# Mutations at the interface of a minibinder with a DUF1798 protein

A tyrosine, followed in its loop by a proline and two serines, marked the binding site on the target, a DUF1798 domain-containing protein from Bacillaceae. All structures and effects described here are model predictions, plausible but untested by experiment.

Target: MDRLKQTTEALRALTKEAETFYIDVVKKDPAYEVDFYGKVKPFADQVQPLAQEWASLVKPFLMQHYTKLVHVSQVEQTVENLDVVAIKSFYPSSGMRRQRETFKSVTFVLDAVLEEIKHANNKTI

Starting 64-residue binder: NEDFDDFDEEEAEEFFEYLFDIMTKEEMEQFMQAFHRAYQENNDDDGSPFSRLFFLFLRLLIRR

Structure prediction before any mutation:
């Protein structure tokens, strides 16, 4: 349980960091240039292993706690969306509409998992 | 033969892995810049074959 919460919170924070950088720097600053080895790869190297670990922990949790907010079928889509967040957020060519919807989709699932963890902890304690 | 929108991701992956094996770091940086510039110049939607190829290329490069 604690590791599931930690990975969910970490991925949420990284998603918000990417969203902020995308909106405030990538899409706003005409002088911005992509720094693949200095920024994109290090960020993606943080996200990818966390997303894989999160998926391995959240799948059995959702199967055990069957919830209306998030279904286990959304886990693989969320992992794919986290790859989009980790990479496309740094590229000006990434369209604002689709990218913002991706941030929203990821954040919604992560927040729903955190809420379900809170409910499960209250029942156990 | 019939639909360029349905490129084979496995074939594209093999092609990119081959390029990674034969290019120097400097050649890879130049290729990545050229590929990204070509992607931007197409004014394409994120769902296009070109944008999907660029995203696949970046994902594979990150893993190395």
């Amino acid at each position: 349980m604690d590791r599931l919460k930690q990975t969910t919170e970490a991925l949420r924070a990284l998603t918000k960091e990417a969203e902020t950088f995308y909106i405030d720097v990538v899409k706003k600053d005409p002088a911005y240039e992509v720094d693949f080895y200095g920024k994109v790869k290090p960020f993606a190297d943080q996200v990818q292993p966390l997303a894989q670990e999160w998926a391995s922990l959240v799948k059995p949790f959702l199967m055990q706690h069957y919830t209306k907010l998030v279904h286990v079928s959304q886990v693989e889509q969320t992992v794919e969306n986290l790859d989009v967040v980790a990479i496309k957020s740094f590229y000006p060519s990434s369209g604002m509409r689709r990218q913002r919807e991706t941030f929203k989709s990821v954040t919604f699932v992560l927040d729903a998992v955190l809420e379900e963890i809170k409910h499960a902890n209250n029942k156990t304690i | 033969n019939e639909d360029f929108d349905d490129f084979d991701e496995e074939e594209a992956e093999e092609f990119f892995e081959y390029l990674f094996d034969i290019m120097t770091k400097e050649e890879m940086e130049q290729f990545m810049q050229a590929f990204h510039r070509a992607y931007q110049e197409n004014n394409d939607d994120d769902g296009s074959p070109f944008s999907r190829l660029f995203f696949l290329f970046l994902r594979l490069l990150i893993r190395r």

The binder met the target through helices 2 and 3 and the loop between them. Each mutant was built from and compared with the best design so far, called the reference. Mutations came four at a time, so individual contributions could only be inferred. Target residues are labeled as such; all others are the binder's.

## D46V, F54V, F55A and I62V

These mutations were predicted to impair binding severely, and no reliable complex emerged. In the reference, D46 lay against target R98, F54 against target Y91, and F55 and I62 against target I87 and its surroundings. Shrinking three hydrophobic side chains in helix 3 probably removed too much packing at once.

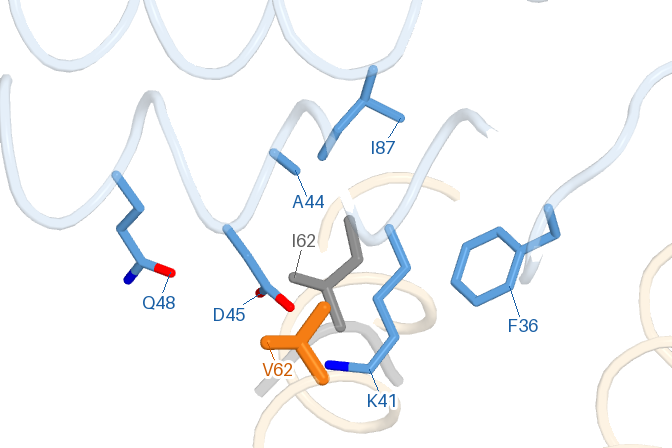
I62V, overlaid on the reference pose near target F36, A44 and I87, with the old side chain gray, the new one orange and target residues blue. In every panel, a dashed line is a polar contact in that particular model; a bond that most other predictions lack is treated as absent in the text.

## H36L, D46E, F54Y and F55M

This mutant was predicted to bind worse. L36 and Y54 both still met target Y91, but E46 only grazed the target. M55 retained target I87 and K88 while losing target D83 and V84, and R59 left target I87, suggesting weaker packing along helix 3.

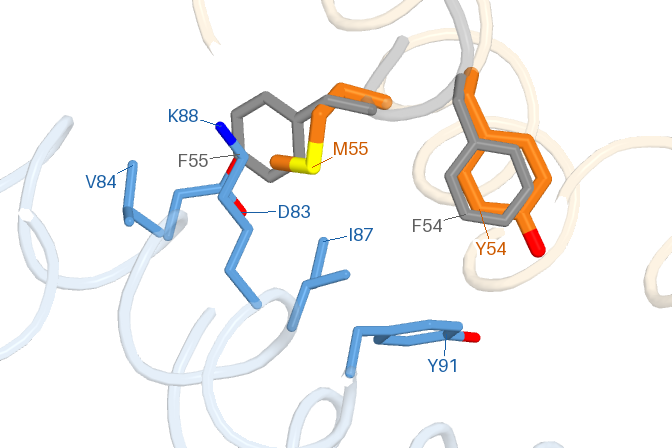
F55M and F54Y beside target D83, V84, I87, K88 and Y91.

## K25R, Y39V, D46E and I62V

Predicted affinity increased greatly, and this mutant became the reference. R25 reached target Y37, where K25 had made no lasting contact. E46, one methylene longer than aspartate, added packing on target S94 and G95 and a hydrogen bond to the latter's backbone. V62 preserved the isoleucine's contacts, while V39 only brushed target S93. The gain may have come from broader coverage of both target loops, although D46E had not sufficed in the previous mutant.

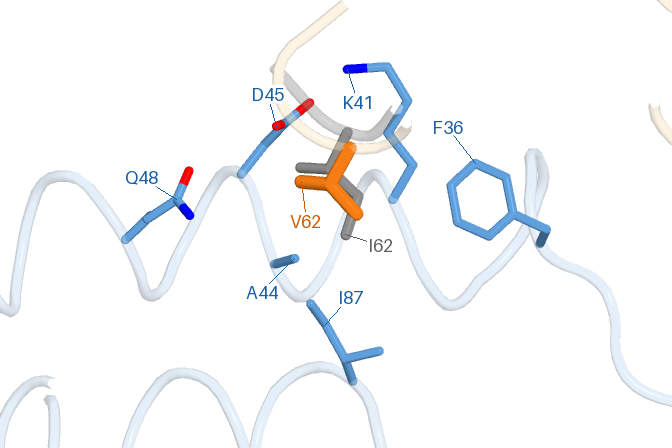
I62V among target F36, K41, A44 and I87.

## H36S, N43Q, F55Y and L58F

This set was computed to be highly unfavorable. H36 had packed against target Y91 and P92 and hydrogen-bonded to target S93, whereas the short serine hardly reached that loop. F58 lost the leucine's contact with target I87. Y55 kept the phenylalanine's partners, and a new bond from Q43 to the target S93 backbone apparently could not compensate.

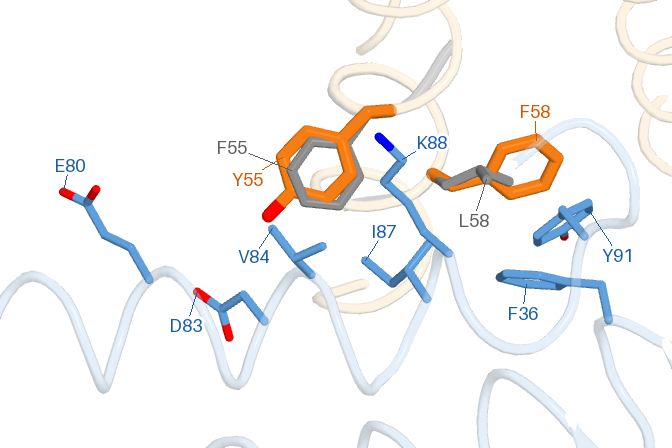
F55Y and L58F near target F36, I87, K88 and Y91.

## E46S, F54N, F55I and L58R

The mutations were predicted to be very damaging, leaving the binder without a credible placement. F54 and L58 had both rested on target Y91, and polar or charged replacements probably suited that ring poorly. Serine also lacked the reach of E46, and isoleucine the breadth of F55.

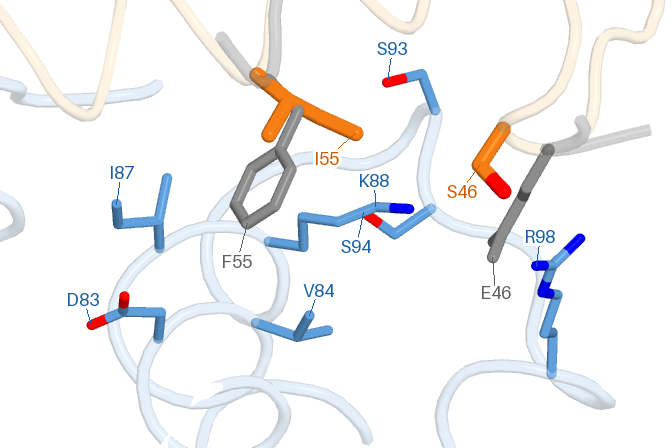
E46S and F55I, overlaid on the reference pose near target I87, K88, S94 and R98.

## M32Y, S51K, R59Y and L61M

Predicted affinity decreased. Y32 and K51 added hydrogen bonds to target Y91 and S93, respectively, and M61 stayed on target F36. However, Y59 gave up the arginine's salt bridges to target E80 and D83, and H36 lost its hold on target P92 and S93. These losses may have outweighed the gains, even with R63 now pairing with target D83.

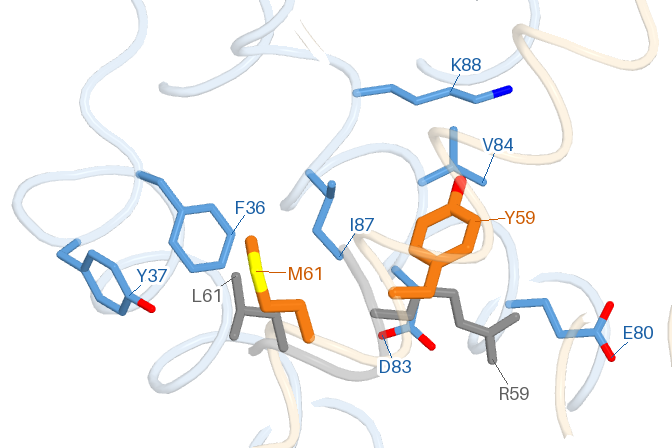
R59Y and L61M near target F36, E80, D83, V84 and I87.

## V39R, E46K, R59K and L61Q

This mutant was predicted to bind far worse. R39 hydrogen-bonded to target S93 but brought positive charge close to target K88, while K46 retained only a contact with the likewise positive target R98. K59 lost the arginine's salt bridges. Repulsion plausibly outweighed the new hydrogen bond between Q61 and target Y37.

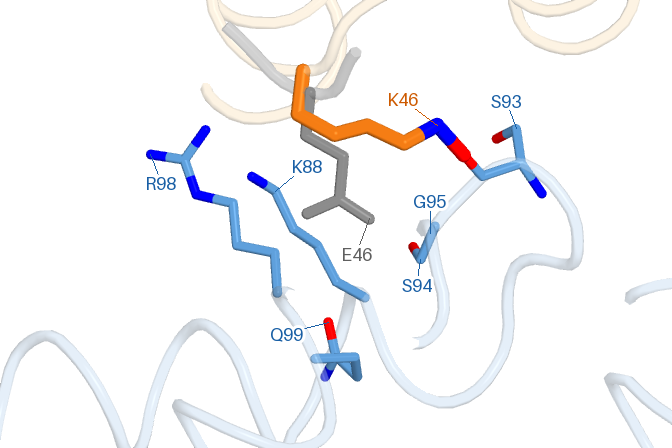
E46K beside target S94, G95 and R98.

## R25M, M28D, Q40K and E46N

The computed effect was strongly unfavorable, with no dependable binding mode. R25 and, marginally, M28 had touched target Y37, while Q40 and E46 had lined the target's S93–G95 stretch. Both ends of the interface were therefore disturbed, and neutralizing E46 probably weakened attraction to target R98.

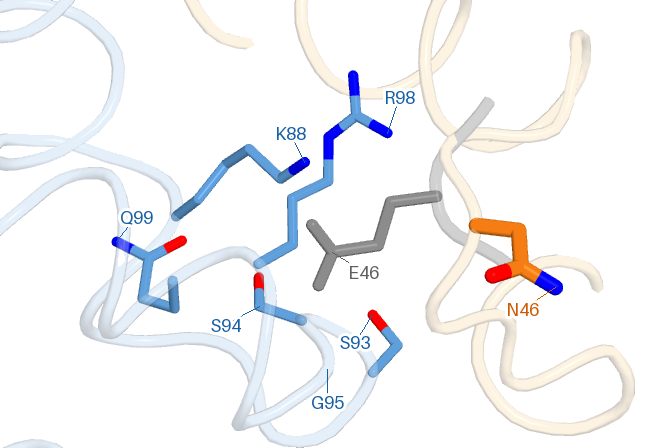
E46N near target S94, G95 and R98.

## R25P, M32Q, N43P and F55D

These mutations were predicted to impair binding. Q32 gained a hydrogen bond to target Y91, and D55 traded broad aromatic packing for a salt bridge with target K88. P25 scarcely touched target Y37, P43 made no lasting contact, and E46 lost packing on target S94 and G95. The prolines may have strained the backbone, particularly P25 within helix 2.

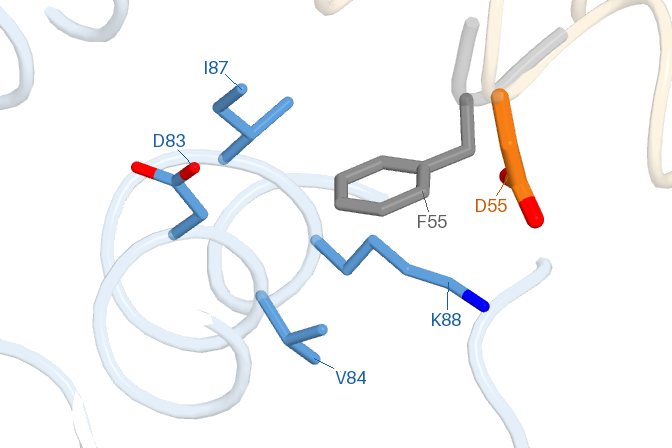
F55D facing target D83, V84, I87 and K88.

## M32Q, H36E, G47D and F55D

This combination was predicted to improve binding and was carried forward as the reference. Q32 hydrogen-bonded to target Y91 and the target V34 backbone, which methionine could not do. E36 kept the histidine's packing and bonded to both the side chain and backbone of target S93. D47 and D55 formed salt bridges with target R98 and K88, respectively. Since M32Q and F55D also occurred in the preceding mutant, the difference presumably lay in H36E, G47D or the absence of the prolines.

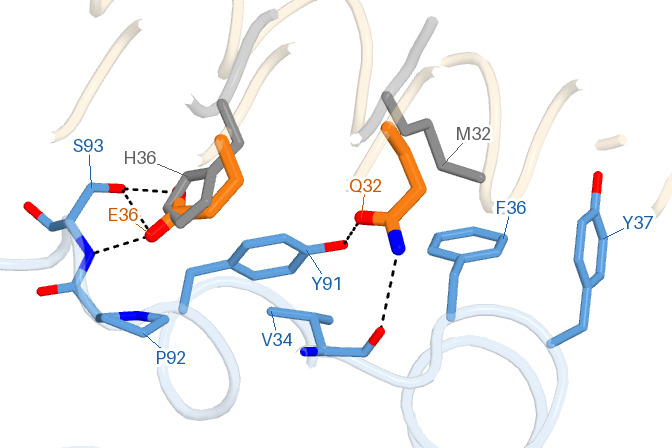
H36E and M32Q near target V34, F36, Y91, P92 and S93.

## E36A, R37M, E46M and F54N

Predicted affinity fell sharply. A36 could not hydrogen-bond to target S93, M37 forfeited a salt bridge with target E33, and M46 lost the polar bonds to target G95 and R98. N54 no longer engaged target Y91. Three charged anchors and an aromatic contact thus disappeared together.

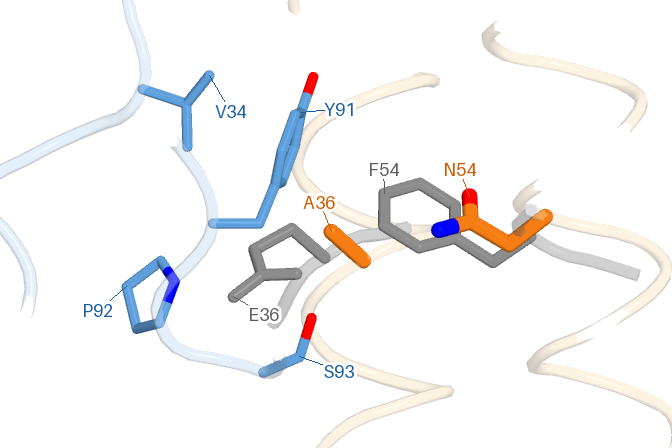
E36A and F54N near target Y91, P92 and S93.

## R25T, E36S, L58F and R64L

This set was predicted to be severely damaging, and no trustworthy complex was obtained. E36S and L58F echoed the earlier mutant carrying S36 and F58. Serine was probably too short for the loop around target S93, and phenylalanine ill-shaped for target I87. R25T also shortened a partner of target Y37, whereas R64 had been peripheral.

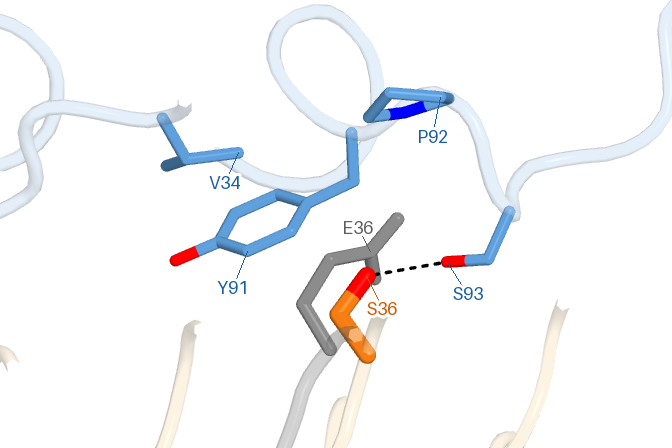
E36S near target Y91, P92 and S93.

## Q33M, E36W, L58V and R63W

The mutant was predicted to bind much worse. W36 packed on target Y91 and P92 without bonding to target S93, and M33 lost the glutamine's bond to the target V34 backbone. V58 added contact with target F36, and W63 grazed target Q48, but hydrophobic contact seemed a poor substitute for those hydrogen bonds.

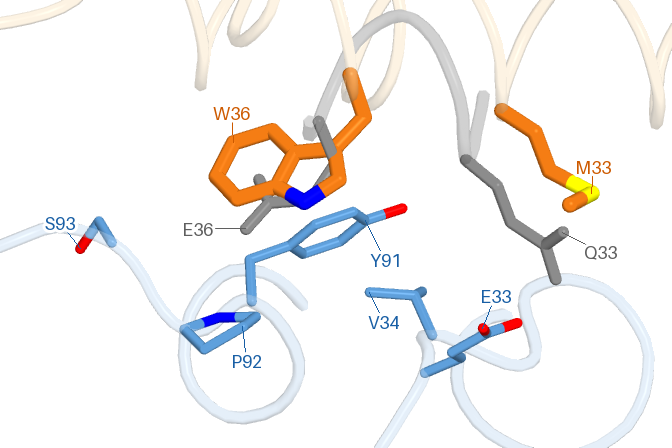
E36W and Q33M near target E33, V34, Y91, P92 and S93.

## R25K, E29Q, R37N and V62P

These changes were computed to be markedly unfavorable. K25 stayed on target Y37. Q29 removed a like-charge clash with target D35 but lost packing on target F36 and Y37, and N37 lost the salt bridge to target E33. P62 left target F36 and A44, perhaps because proline distorted the end of helix 3.

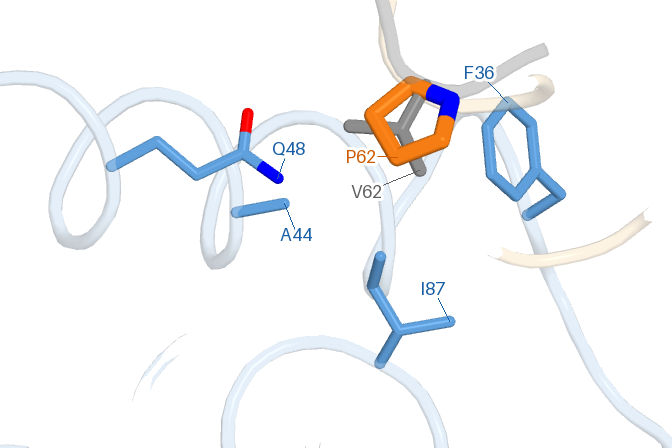
V62P near target F36, A44 and I87.

## R25A, E29K, E46D and L58H

Binding was predicted to be greatly impaired, with no convincing arrangement of the partners. E29 had accepted hydrogen bonds from the target F36 and Y37 backbone, a role lysine cannot fill. The other mutations shortened the reach toward target Y37 and G95 and put a polar ring where L58 had met target I87.

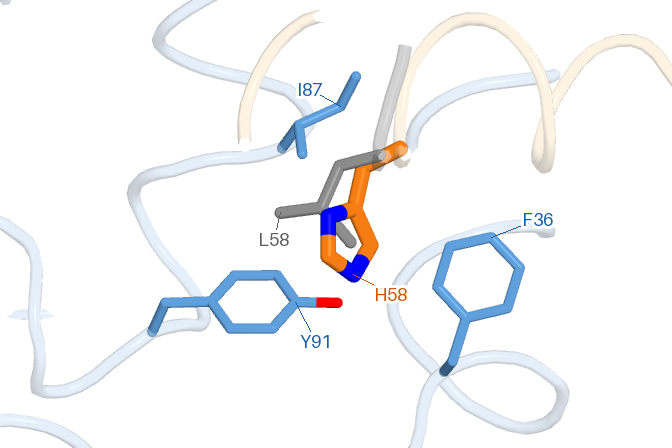
L58H near target F36, I87 and Y91.

## R25K, Q32M, R37K and N43P

This mutant was predicted to bind worse. M32 packed on target F36 and Y91 but lacked both of the glutamine's hydrogen bonds. K37, though still positive, did not maintain the salt bridge to target E33. K25 kept its contact with target Y37, and position 43 remained unengaged, so the lost polar bonds were the likelier cause.

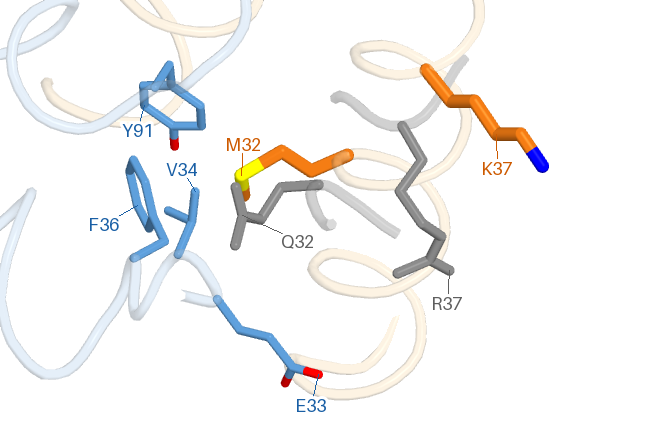
Q32M and R37K near target E33, V34, F36 and Y91.

## F15Y, E29I, Q33K and N43P

Predicted affinity decreased. I29 retained only packing on target Y37, without the glutamate's backbone hydrogen bonds. K33 exchanged a bond to the target V34 backbone for a salt bridge with target E33, apparently an insufficient return. Positions 15 and 43 had no stable target contact before or after.

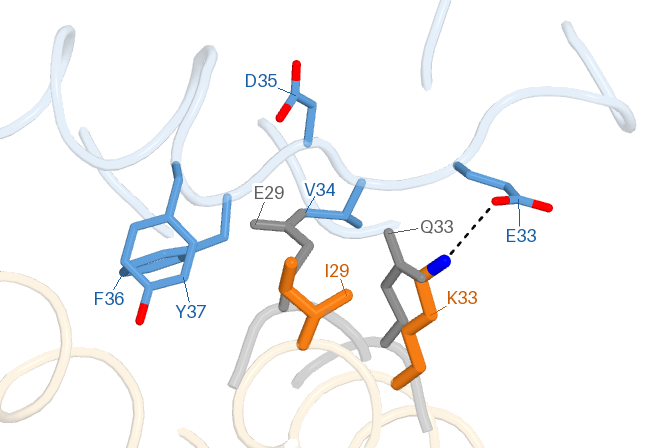
E29I and Q33K along the target loop from E33 to Y37.

## E29K, E36N, D47E and F54W

The combination was predicted to be highly damaging. K29 disengaged from the target despite its charge complementing target D35. The shorter N36 kept a hydrogen bond to target S93 but lost its packing. E47 preserved the salt bridge with target R98, and W54 stayed on target Y91 while bonding to target S93, pointing to helix 2 as the probable source of the loss.

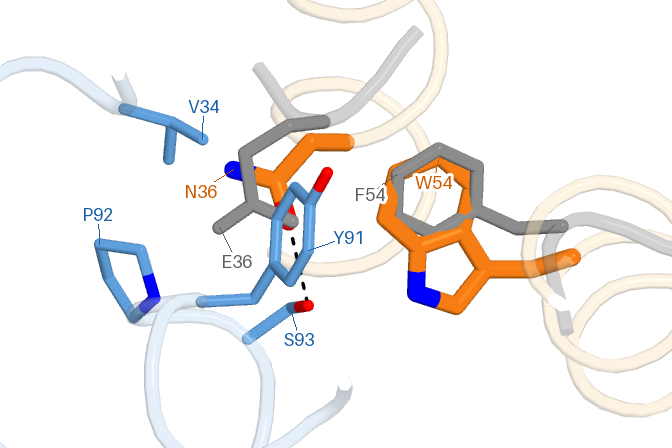
E36N and F54W near target Y91, P92 and S93.

## The final design and the target's preferences

The best design carried K25R, M32Q, H36E, Y39V, D46E, G47D, F55D and I62V. It was predicted to bind far better than the starting binder, with a confidently modelled interface.

Final sequence: NEDFDDFDEEEAEEFFEYLFDIMTREEMEQFQQAFERAVQENNDDEDSPFSRLFDLFLRLLVRR

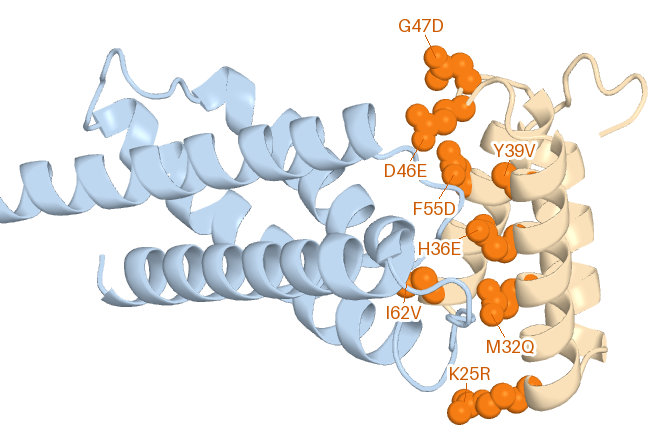
The final complex, with the target pale blue, the binder pale orange and the mutated side chains as orange spheres.

The predictions favored a hydrophobic center flanked by polar anchors. F54 and L58 covered target Y91, while L58, L61 and V62 packed against target I87, F36 or both. On the target's E33–Y37 loop, the preferred partners were long side chains at 25 and 28, backbone-bonding E29, Q32 and Q33, and a salt-bridging R37. Glutamate at 36 combined packing with hydrogen bonds to target S93, and acidic residues at 46, 47 and 55 complemented target R98 and K88.

Although no mutation was tested alone, the predictions argued against positive charge near those two basic target residues, small side chains at 36 or 54, replacement of E29 or L58, and prolines in the interface helices.